A nanobody against a polymerase nucleotidyl transferase domain-containing protein

Our target is a polymerase nucleotidyl transferase domain-containing protein, or possibly one domain of it. The site runs along its N-terminal helix, which is rich in charged side chains, and takes in nearby loops and hydrophobic strand residues.

Here is the target: MNIIDKNLDRIRALCDKHKVTRLFVFGSVLTDSFKKTSDIDFLVDFEGVGLYEYADNYFSLKKSLEGLLKRDVDLLEEKAIKNPYLRQSIDSSKLMIYG

And here is the starting nanobody: QVQLQESGGGLVQAGGSLRLSCAASGRTSGILKMGWYRQAPGKEREFVATIGLLGSTDYADSVKGRFTISRDNAKNTVYLQMNSLKPEDTAVYYCAAETLYYYGGGSYGAERTIYWGQGTQVTVSS

In silico complex, binder last:
């Protein structure tokens, strides 16, 4: 059973708690190459929070997801992606799981 | 509200195949998983299969190896491929969507609801 599907209700609870607008998964978690030791890649967007509150939500969410999923999490902020080829690659394969 | 529209039911000979479809519309962003249940005359509604957002599946023992659930996320549609059908598979098949929604405004309140389709009849003749 996919670890995201198993924990989807808890993942969504964390998103609500930390003022997430949208959360996507991308990368290996969506593929047959996903392993027990694989990191999980998330793309996140936060609703209208100030700069310092934004950082607190980001790091608290990351830590909570790692604790829940028992592995490292790469939490990329949508607004921070500047490379258009990386953005295109993520957008073509991503799956929304909260929003 | 989530609306579920089933299709694909009908009459088929034992050993035959049918494919059910269920299209979800409305507030689909809250869907956790979708699946199929069935109810034969005089019996309780029973679990058949579910599929999660990332494709994790679960099946009742009575249908394992014969039925396959799949989904098309772009269409918000799930399918149930039913092969090697038996008379005991005769039932009304219901699509179900388990949902979880959150209230905004700083509240951590949540609403968990199961939405049901109207059902589609599957009849397997001997």
């Amino acid at each position: 059973m996919n670890i995201i599907d198993k924990n989807l209700d808890r993942i969504r609870a964390l998103c609500d708690k930390h003022k997430v607008t949208r959360l996507f998964v991308f990368g290996s978690v969506l593929t047959d190459s996903f392993k027990k030791t694989s990191d999980i890649d998330f793309l996140v967007d936060f609703e209208g929070v100030g700069l310092y509150e934004y950082a607190d939500n980001y790091f608290s969410l990351k830590k909570s997801l790692e604790g829940l999923l028992k592995r490292d999490v790469d939490l990329l902020e949508e607004k921070a992606i500047k490379n258009p080829y990386l953005r295109q690659s993520i957008d073509s394969s991503k799956l929304m799981i909260y929003g | 509200q989530v609306q579920l529209q089933e299709s694909g039911g009908g009459l088929v000979q034992a050993g035959g195949s049918l494919r059910l479809s269920c299209a979800a519309s409305g507030r689909t962003s809250g869907i956790l998983k979708m699946g199929w249940y069935r109810q034969a005359p005089g019996k309780e509604r029973e679990f058949v299969a579910t599929i999660g957002l990332l494709g994790s599946t679960d099946y009742a023992d009575s249908v394992k190896g014969r039925f396959t659930i799949s989904r098309d996320n772009a269409k918000n549609t799930v399918y149930l491929q039913m092969n090697s059908l038996k008379p005991e598979d005769t039932a009304v098949y219901y699509c179900a969507a388990e949902t979880l929604y959150y209230y905004g405004g700083g509240s951590y309140g949540a609403e968990r609801t199961i939405y049901w389709g109207q059902g589609t009849q599957v009849t397997v003749s001997s």

Numbering is sequential along each chain, with no antibody scheme. Nothing here is measured: the structures are predicted, and each change in binding reflects how a model rates that variant's interface.

At the start, the binder's CDR1 lies against target Arg12, CDR2 surrounds target Asp5, and CDR3 follows the target helix from Asp9 to Asp16. Each step mutates the best design so far, which we call the parent.

1. We begin with G30L in CDR1, and predicted affinity is essentially unchanged. Binder residue 30 hydrogen-bonds to target Arg12 through its backbone, which leucine does just as glycine did. The side chain adds no contact, and we keep the parent.

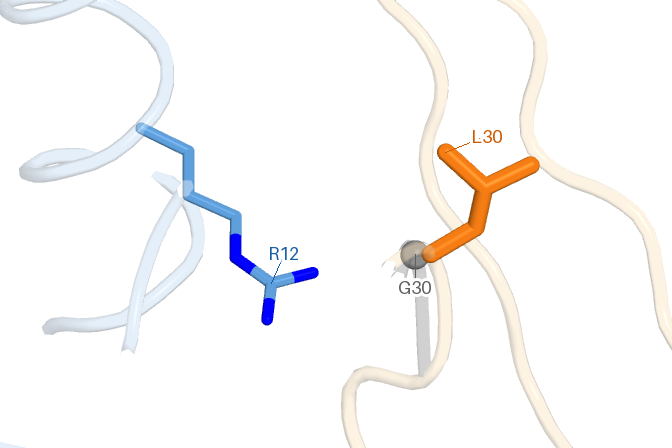
G30L beside target Arg12, with the old side chain gray, the new one orange and target residues blue. Throughout, dashed lines are the polar contacts of just the one model drawn; the discussion ignores those that don't recur across predictions.

2. S29I and L32I in CDR1, with L54G in CDR2, are strongly disfavored by the calculation. The variant cannot be placed reliably, so we have only the old contacts. Binder Leu54 rests against target Asn2, Ile4, Leu30 and Leu95, and glycine would give up that packing, though the CDR1 mutations may also matter.

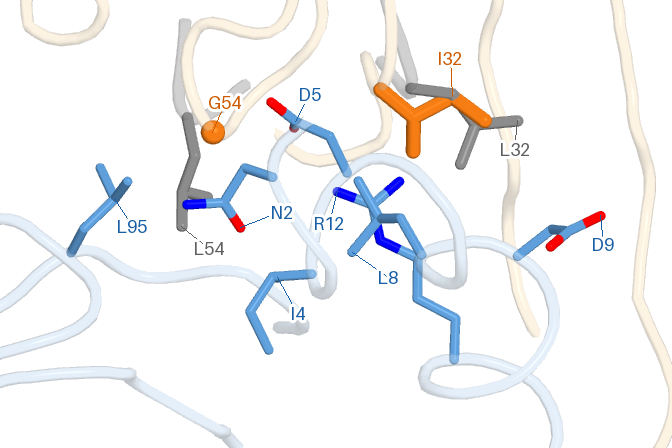
L54G and L32I laid onto the parent's pose, near target Ile4, Leu8, Arg12 and Leu95.

3. With S29G, L54F and Y102R, one in each CDR, predicted affinity decreases sharply. No dependable pose emerges. Binder Tyr102 lies on target Arg12, Ala13 and Asp16, so an arginine there might be repelled by the first of these, but we cannot separate the three mutations.

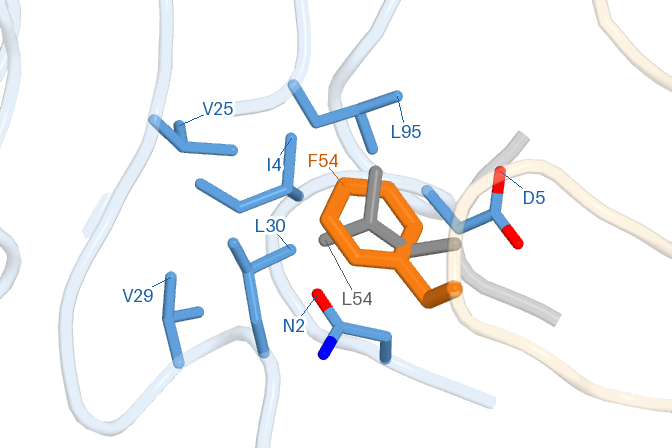
L54F among target Ile4, Val25, Leu30 and Leu95.

4. L32S in CDR1, with Y102F and G105R in CDR3, is predicted to bind more tightly. Binder Ser32 gives up most of leucine's packing on target Leu8, Asp9 and Arg12, while binder Phe102 keeps tyrosine's contacts without the hydroxyl. Binder Arg105 reaches the backbone of target Val20, where glycine had no steady partner. That hydrogen bond may help, though it is not tested alone. All three mutations go forward.

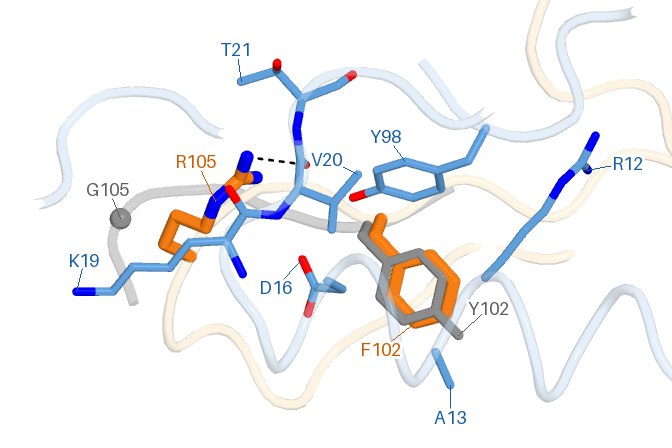
Y102F and G105R with target Arg12, Ala13, Asp16 and Val20.

5. S29T, L54D and R105E, spread over the three CDRs, are predicted to destabilize the complex greatly. The pose is uncertain. Plausibly, binder Asp54 is costly to bury in a largely hydrophobic patch, and binder Glu105 cannot donate arginine's hydrogen bond.

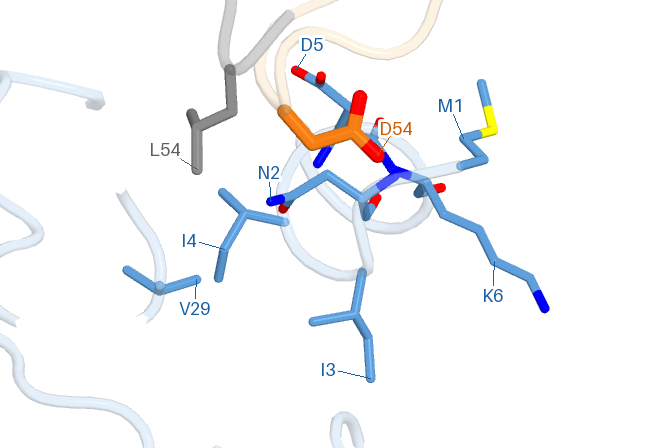
L54D laid onto the parent's pose, near target Asn2, Ile4 and Asp5.

6. Next, S32N in CDR1 with F102Y, R105G and Y108G in CDR3 underperforms in silico. The bond to target Val20 disappears. Yet binder Asn32 hydrogen-bonds to target Asp9 and Arg12, and the backbones of binder Gly104, Gly106 and Gly108 all engage target Asp16, so the contacts do not readily explain the decline.

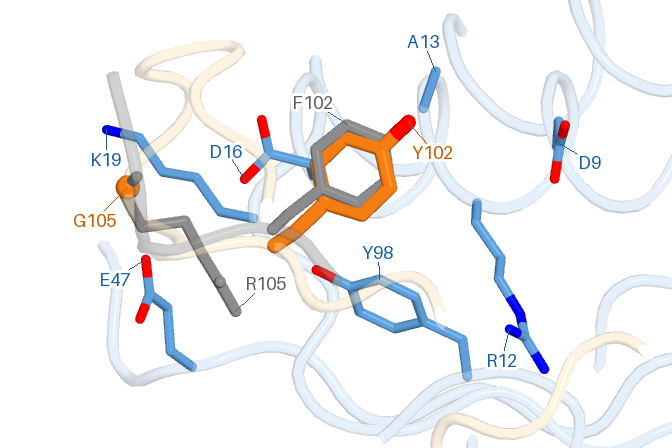
F102Y and R105G with target Arg12, Asp16, Lys19, Glu47 and Tyr98.

7. L53I in CDR2, with F102Y, R105S and S107V in CDR3, is predicted to bind much more weakly. Binder Ile53 still meets target Asp5, Leu8 and Ile97, and binder Tyr102 keeps the ring's contacts. Binder Ser105 loses the bond to target Val20, and binder Val107 a faint touch on target Asp16. These seem modest losses for so large a drop.

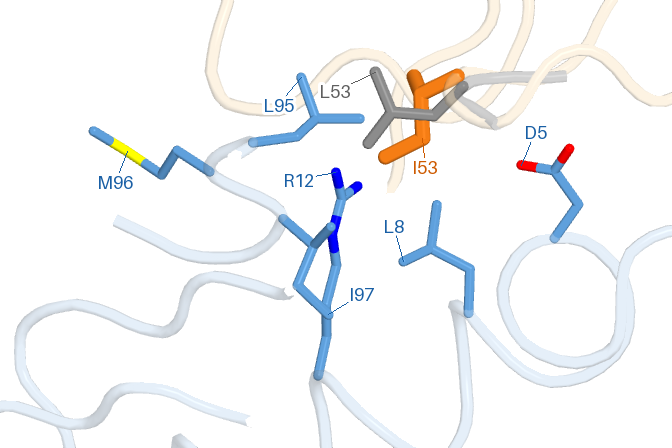
L53I beside target Asp5, Leu8 and Ile97.

8. L54W, alone in CDR2, is strongly disfavored by the calculation. Leucine's seat among target Ile4, Leu30 and Leu95 gives way to a complex with no reliable pose. Tryptophan is hydrophobic too, so its bulk is the likely problem.

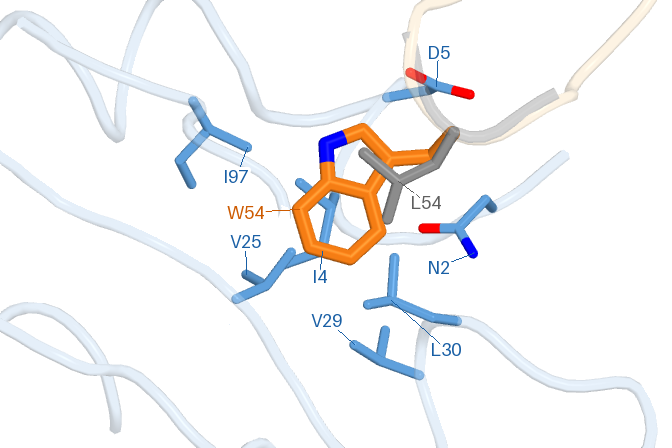
L54W laid onto the parent's pose, near target Ile4, Val25, Leu30 and Ile97.

9. For S29A, L53I, L100K and R112G, across all three CDRs, predicted affinity decreases steeply. Binder Ala29 loses serine's hydrogen bond to the backbone of target Gly99. The salt bridge from binder Arg112 to target Asp9 also goes. Binder Lys100 makes its own bridge to that aspartate, apparently without making up for the other changes.

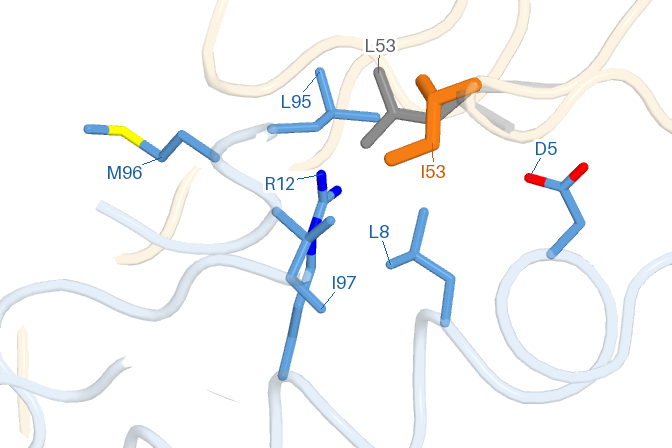
L53I with target Asp5, Leu8, Leu95 and Ile97.

10. Y108G by itself in CDR3 is predicted to stabilize the complex. The tyrosine had no steady target contact, whereas the glycine backbone hydrogen-bonds to target Asp16, as binder Gly104 and Gly106 now do. Binder Ser32 also gains a bond to target Arg12. Glycine probably lets the loop curl around the aspartate, which suggests that the decline in step 6 came from the accompanying mutations. This is our new parent.

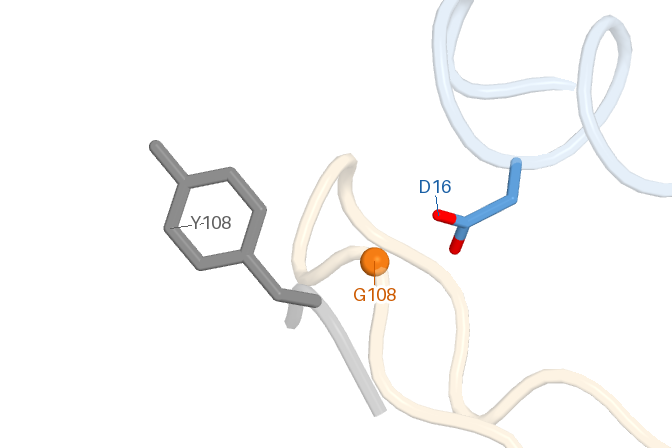
Y108G beside target Asp16.

11. L100D, F102Q and S107N, all in CDR3, underperform badly in silico. Binder Asp100 sits against target Asp9, where like charges may repel, and binder Gln102 keeps its neighbors but lacks a flat aromatic face. Binder residues 32 and 100 lose their bonds to target Arg12, and binder Gly108 loses its bond to target Asp16.

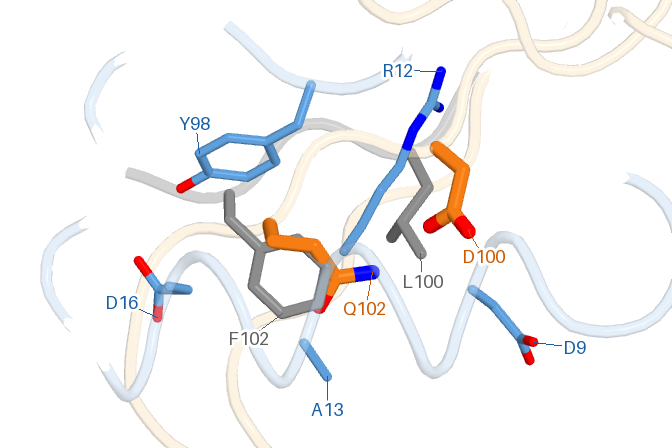
F102Q and L100D with target Asp9, Arg12, Asp16 and Tyr98.

12. With G106Y, G109K, A110G and T113K in CDR3, predicted affinity increases. Binder Tyr106 keeps a backbone bond to target Asp16, lies against target Lys19 and Glu47, and hydrogen-bonds to that glutamate. Binder Ser32 gains a bond to target Asp9, and binder Ser107 one to target Asp16. In exchange, binder Gly104 loses its bond, and binder Arg105 loses the salt bridge it makes with target Glu47 in the parent. The other three mutated residues make little or no contact, so the tyrosine is a plausible but unproven cause. We carry all four forward.

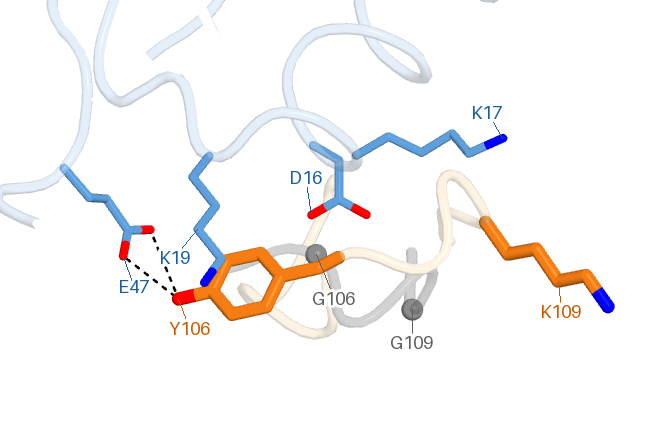
G106Y and G109K with target Asp16, Lys17, Lys19 and Glu47.

13. F102V, Y106Q and G108Y in CDR3 are predicted to destabilize the complex severely. Binder Val102 only grazes the helix, binder Gln106 has no steady partner, and binder residues 107 and 108 lose their bonds to target Asp16. Even binder Ser32 loses both its hydrogen bonds, suggesting that the two loops settle together.

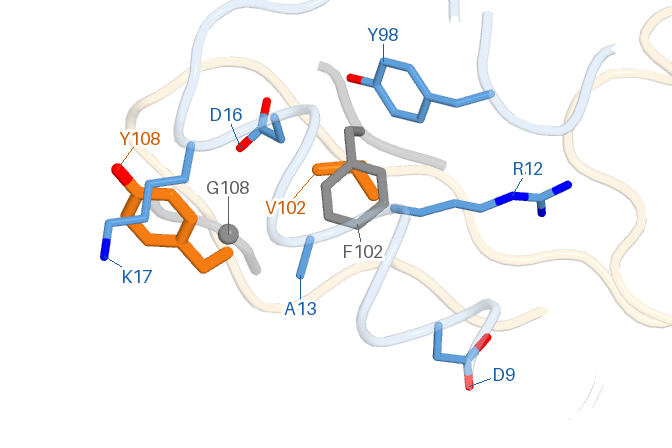
F102V and G108Y with target Arg12, Ala13, Asp16 and Tyr98.

14. Now L54F alone in CDR2 is predicted to bind more weakly. The ring keeps leucine's contacts and adds packing on target Asp5, Val25 and Ile97. Touching more residues need not mean fitting better, and leucine's shape may simply suit this patch more closely.

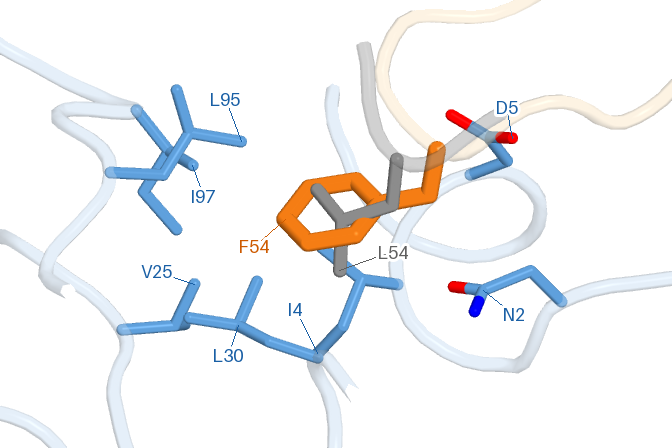
L54F among target Ile4, Val25, Leu30, Leu95 and Ile97.

15. The calculation also disfavors L54F and S56T in CDR2 with L100M in CDR3. Binder Thr56 preserves serine's bonds to target Asn2 and Asp5, and binder Met100 still rests on target Asp9, while the binder's framework Asn73 leaves target Leu95. Given step 14, the phenylalanine could account for the decline.

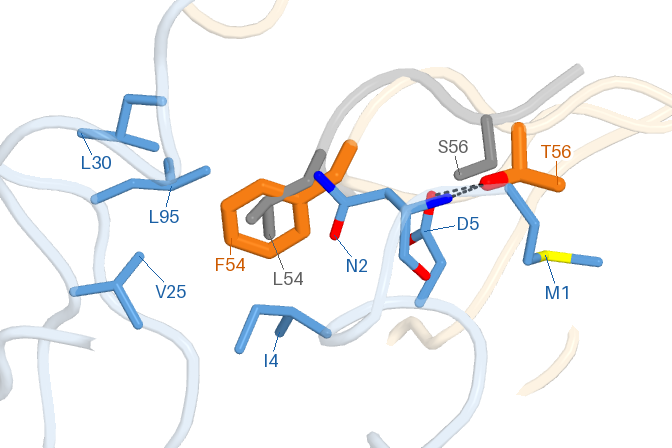
L54F and S56T with target Met1, Asn2, Asp5 and Leu95.

16. S32Y, L54I, Y106S and G108Y, spanning the three CDRs, underperform by a wide margin in silico. There is no trustworthy pose to inspect. Tyrosines may crowd the places where small binder residues bond to target Asp9, Arg12 and Asp16, and binder Ser106 lacks the ring that covers target Lys19 and Glu47.

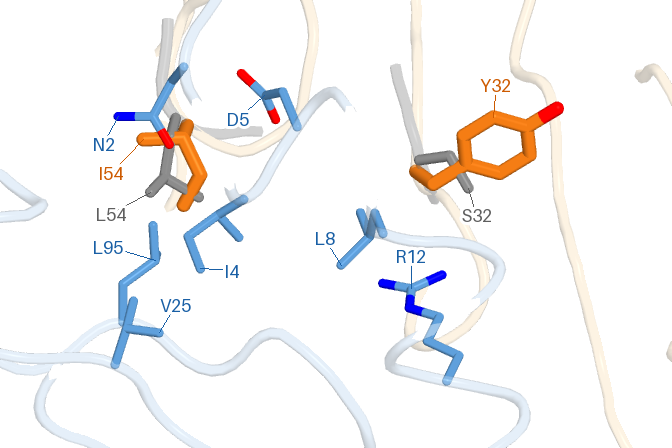
L54I and S32Y with target Ile4, Leu8, Arg12 and Leu95.

17. G30Y, L54Y and G104K, one per CDR, give a variant predicted to bind far more weakly. Its placement is again uncertain. Another aromatic ring at binder position 54 fits the pattern of steps 8 and 14, though replacing two glycines could also strain the loops.

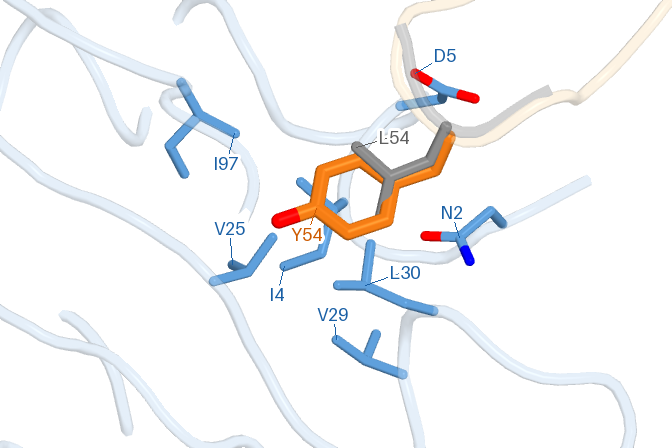
L54Y laid onto the parent's pose, near target Ile4, Val25, Leu30 and Ile97.

So the best design is the one from step 12, carrying L32S, Y102F, G105R, G106Y, Y108G, G109K, A110G and T113K. It has a confidently modelled interface and is predicted to bind far more tightly than the start.

Here is its sequence: QVQLQESGGGLVQAGGSLRLSCAASGRTSGISKMGWYRQAPGKEREFVATIGLLGSTDYADSVKGRFTISRDNAKNTVYLQMNSLKPEDTAVYYCAAETLYFYGRYSGKGERKIYWGQGTQVTVSS

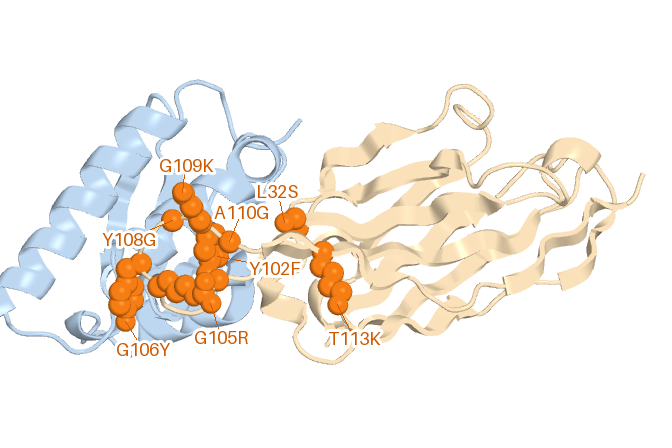
The final complex, with the target pale blue, the binder pale orange and side chains that differ from the start as orange spheres.

What does this target want? In CDR2, the predictions favor binder Leu54 on the patch formed by target Ile4, Leu30 and Leu95, with the backbone of binder residues 53 to 56 and the hydroxyl of Ser56 holding target Asp5. In CDR1, they favor backbone bonds to target Arg12, with binder Ser29 reaching target Gly99 and a small, polar binder Ser32 between target Asp9 and Arg12.

In CDR3, they favor binder Gly108, which appears to let the backbone gather around target Asp16. The favored design also has aromatic rings at binder positions 102, on the helix, and 106, by target Lys19 and Glu47, and it pairs binder Arg112 with target Asp9, although these positions change only in combinations.

The clearest thing the predictions disfavor is a bulky aromatic at binder position 54, and every variant that replaces that leucine underperforms. They also argue against tyrosine at binder position 108 and, less certainly, against an acid at 100 or losing the rings at 102 and 106.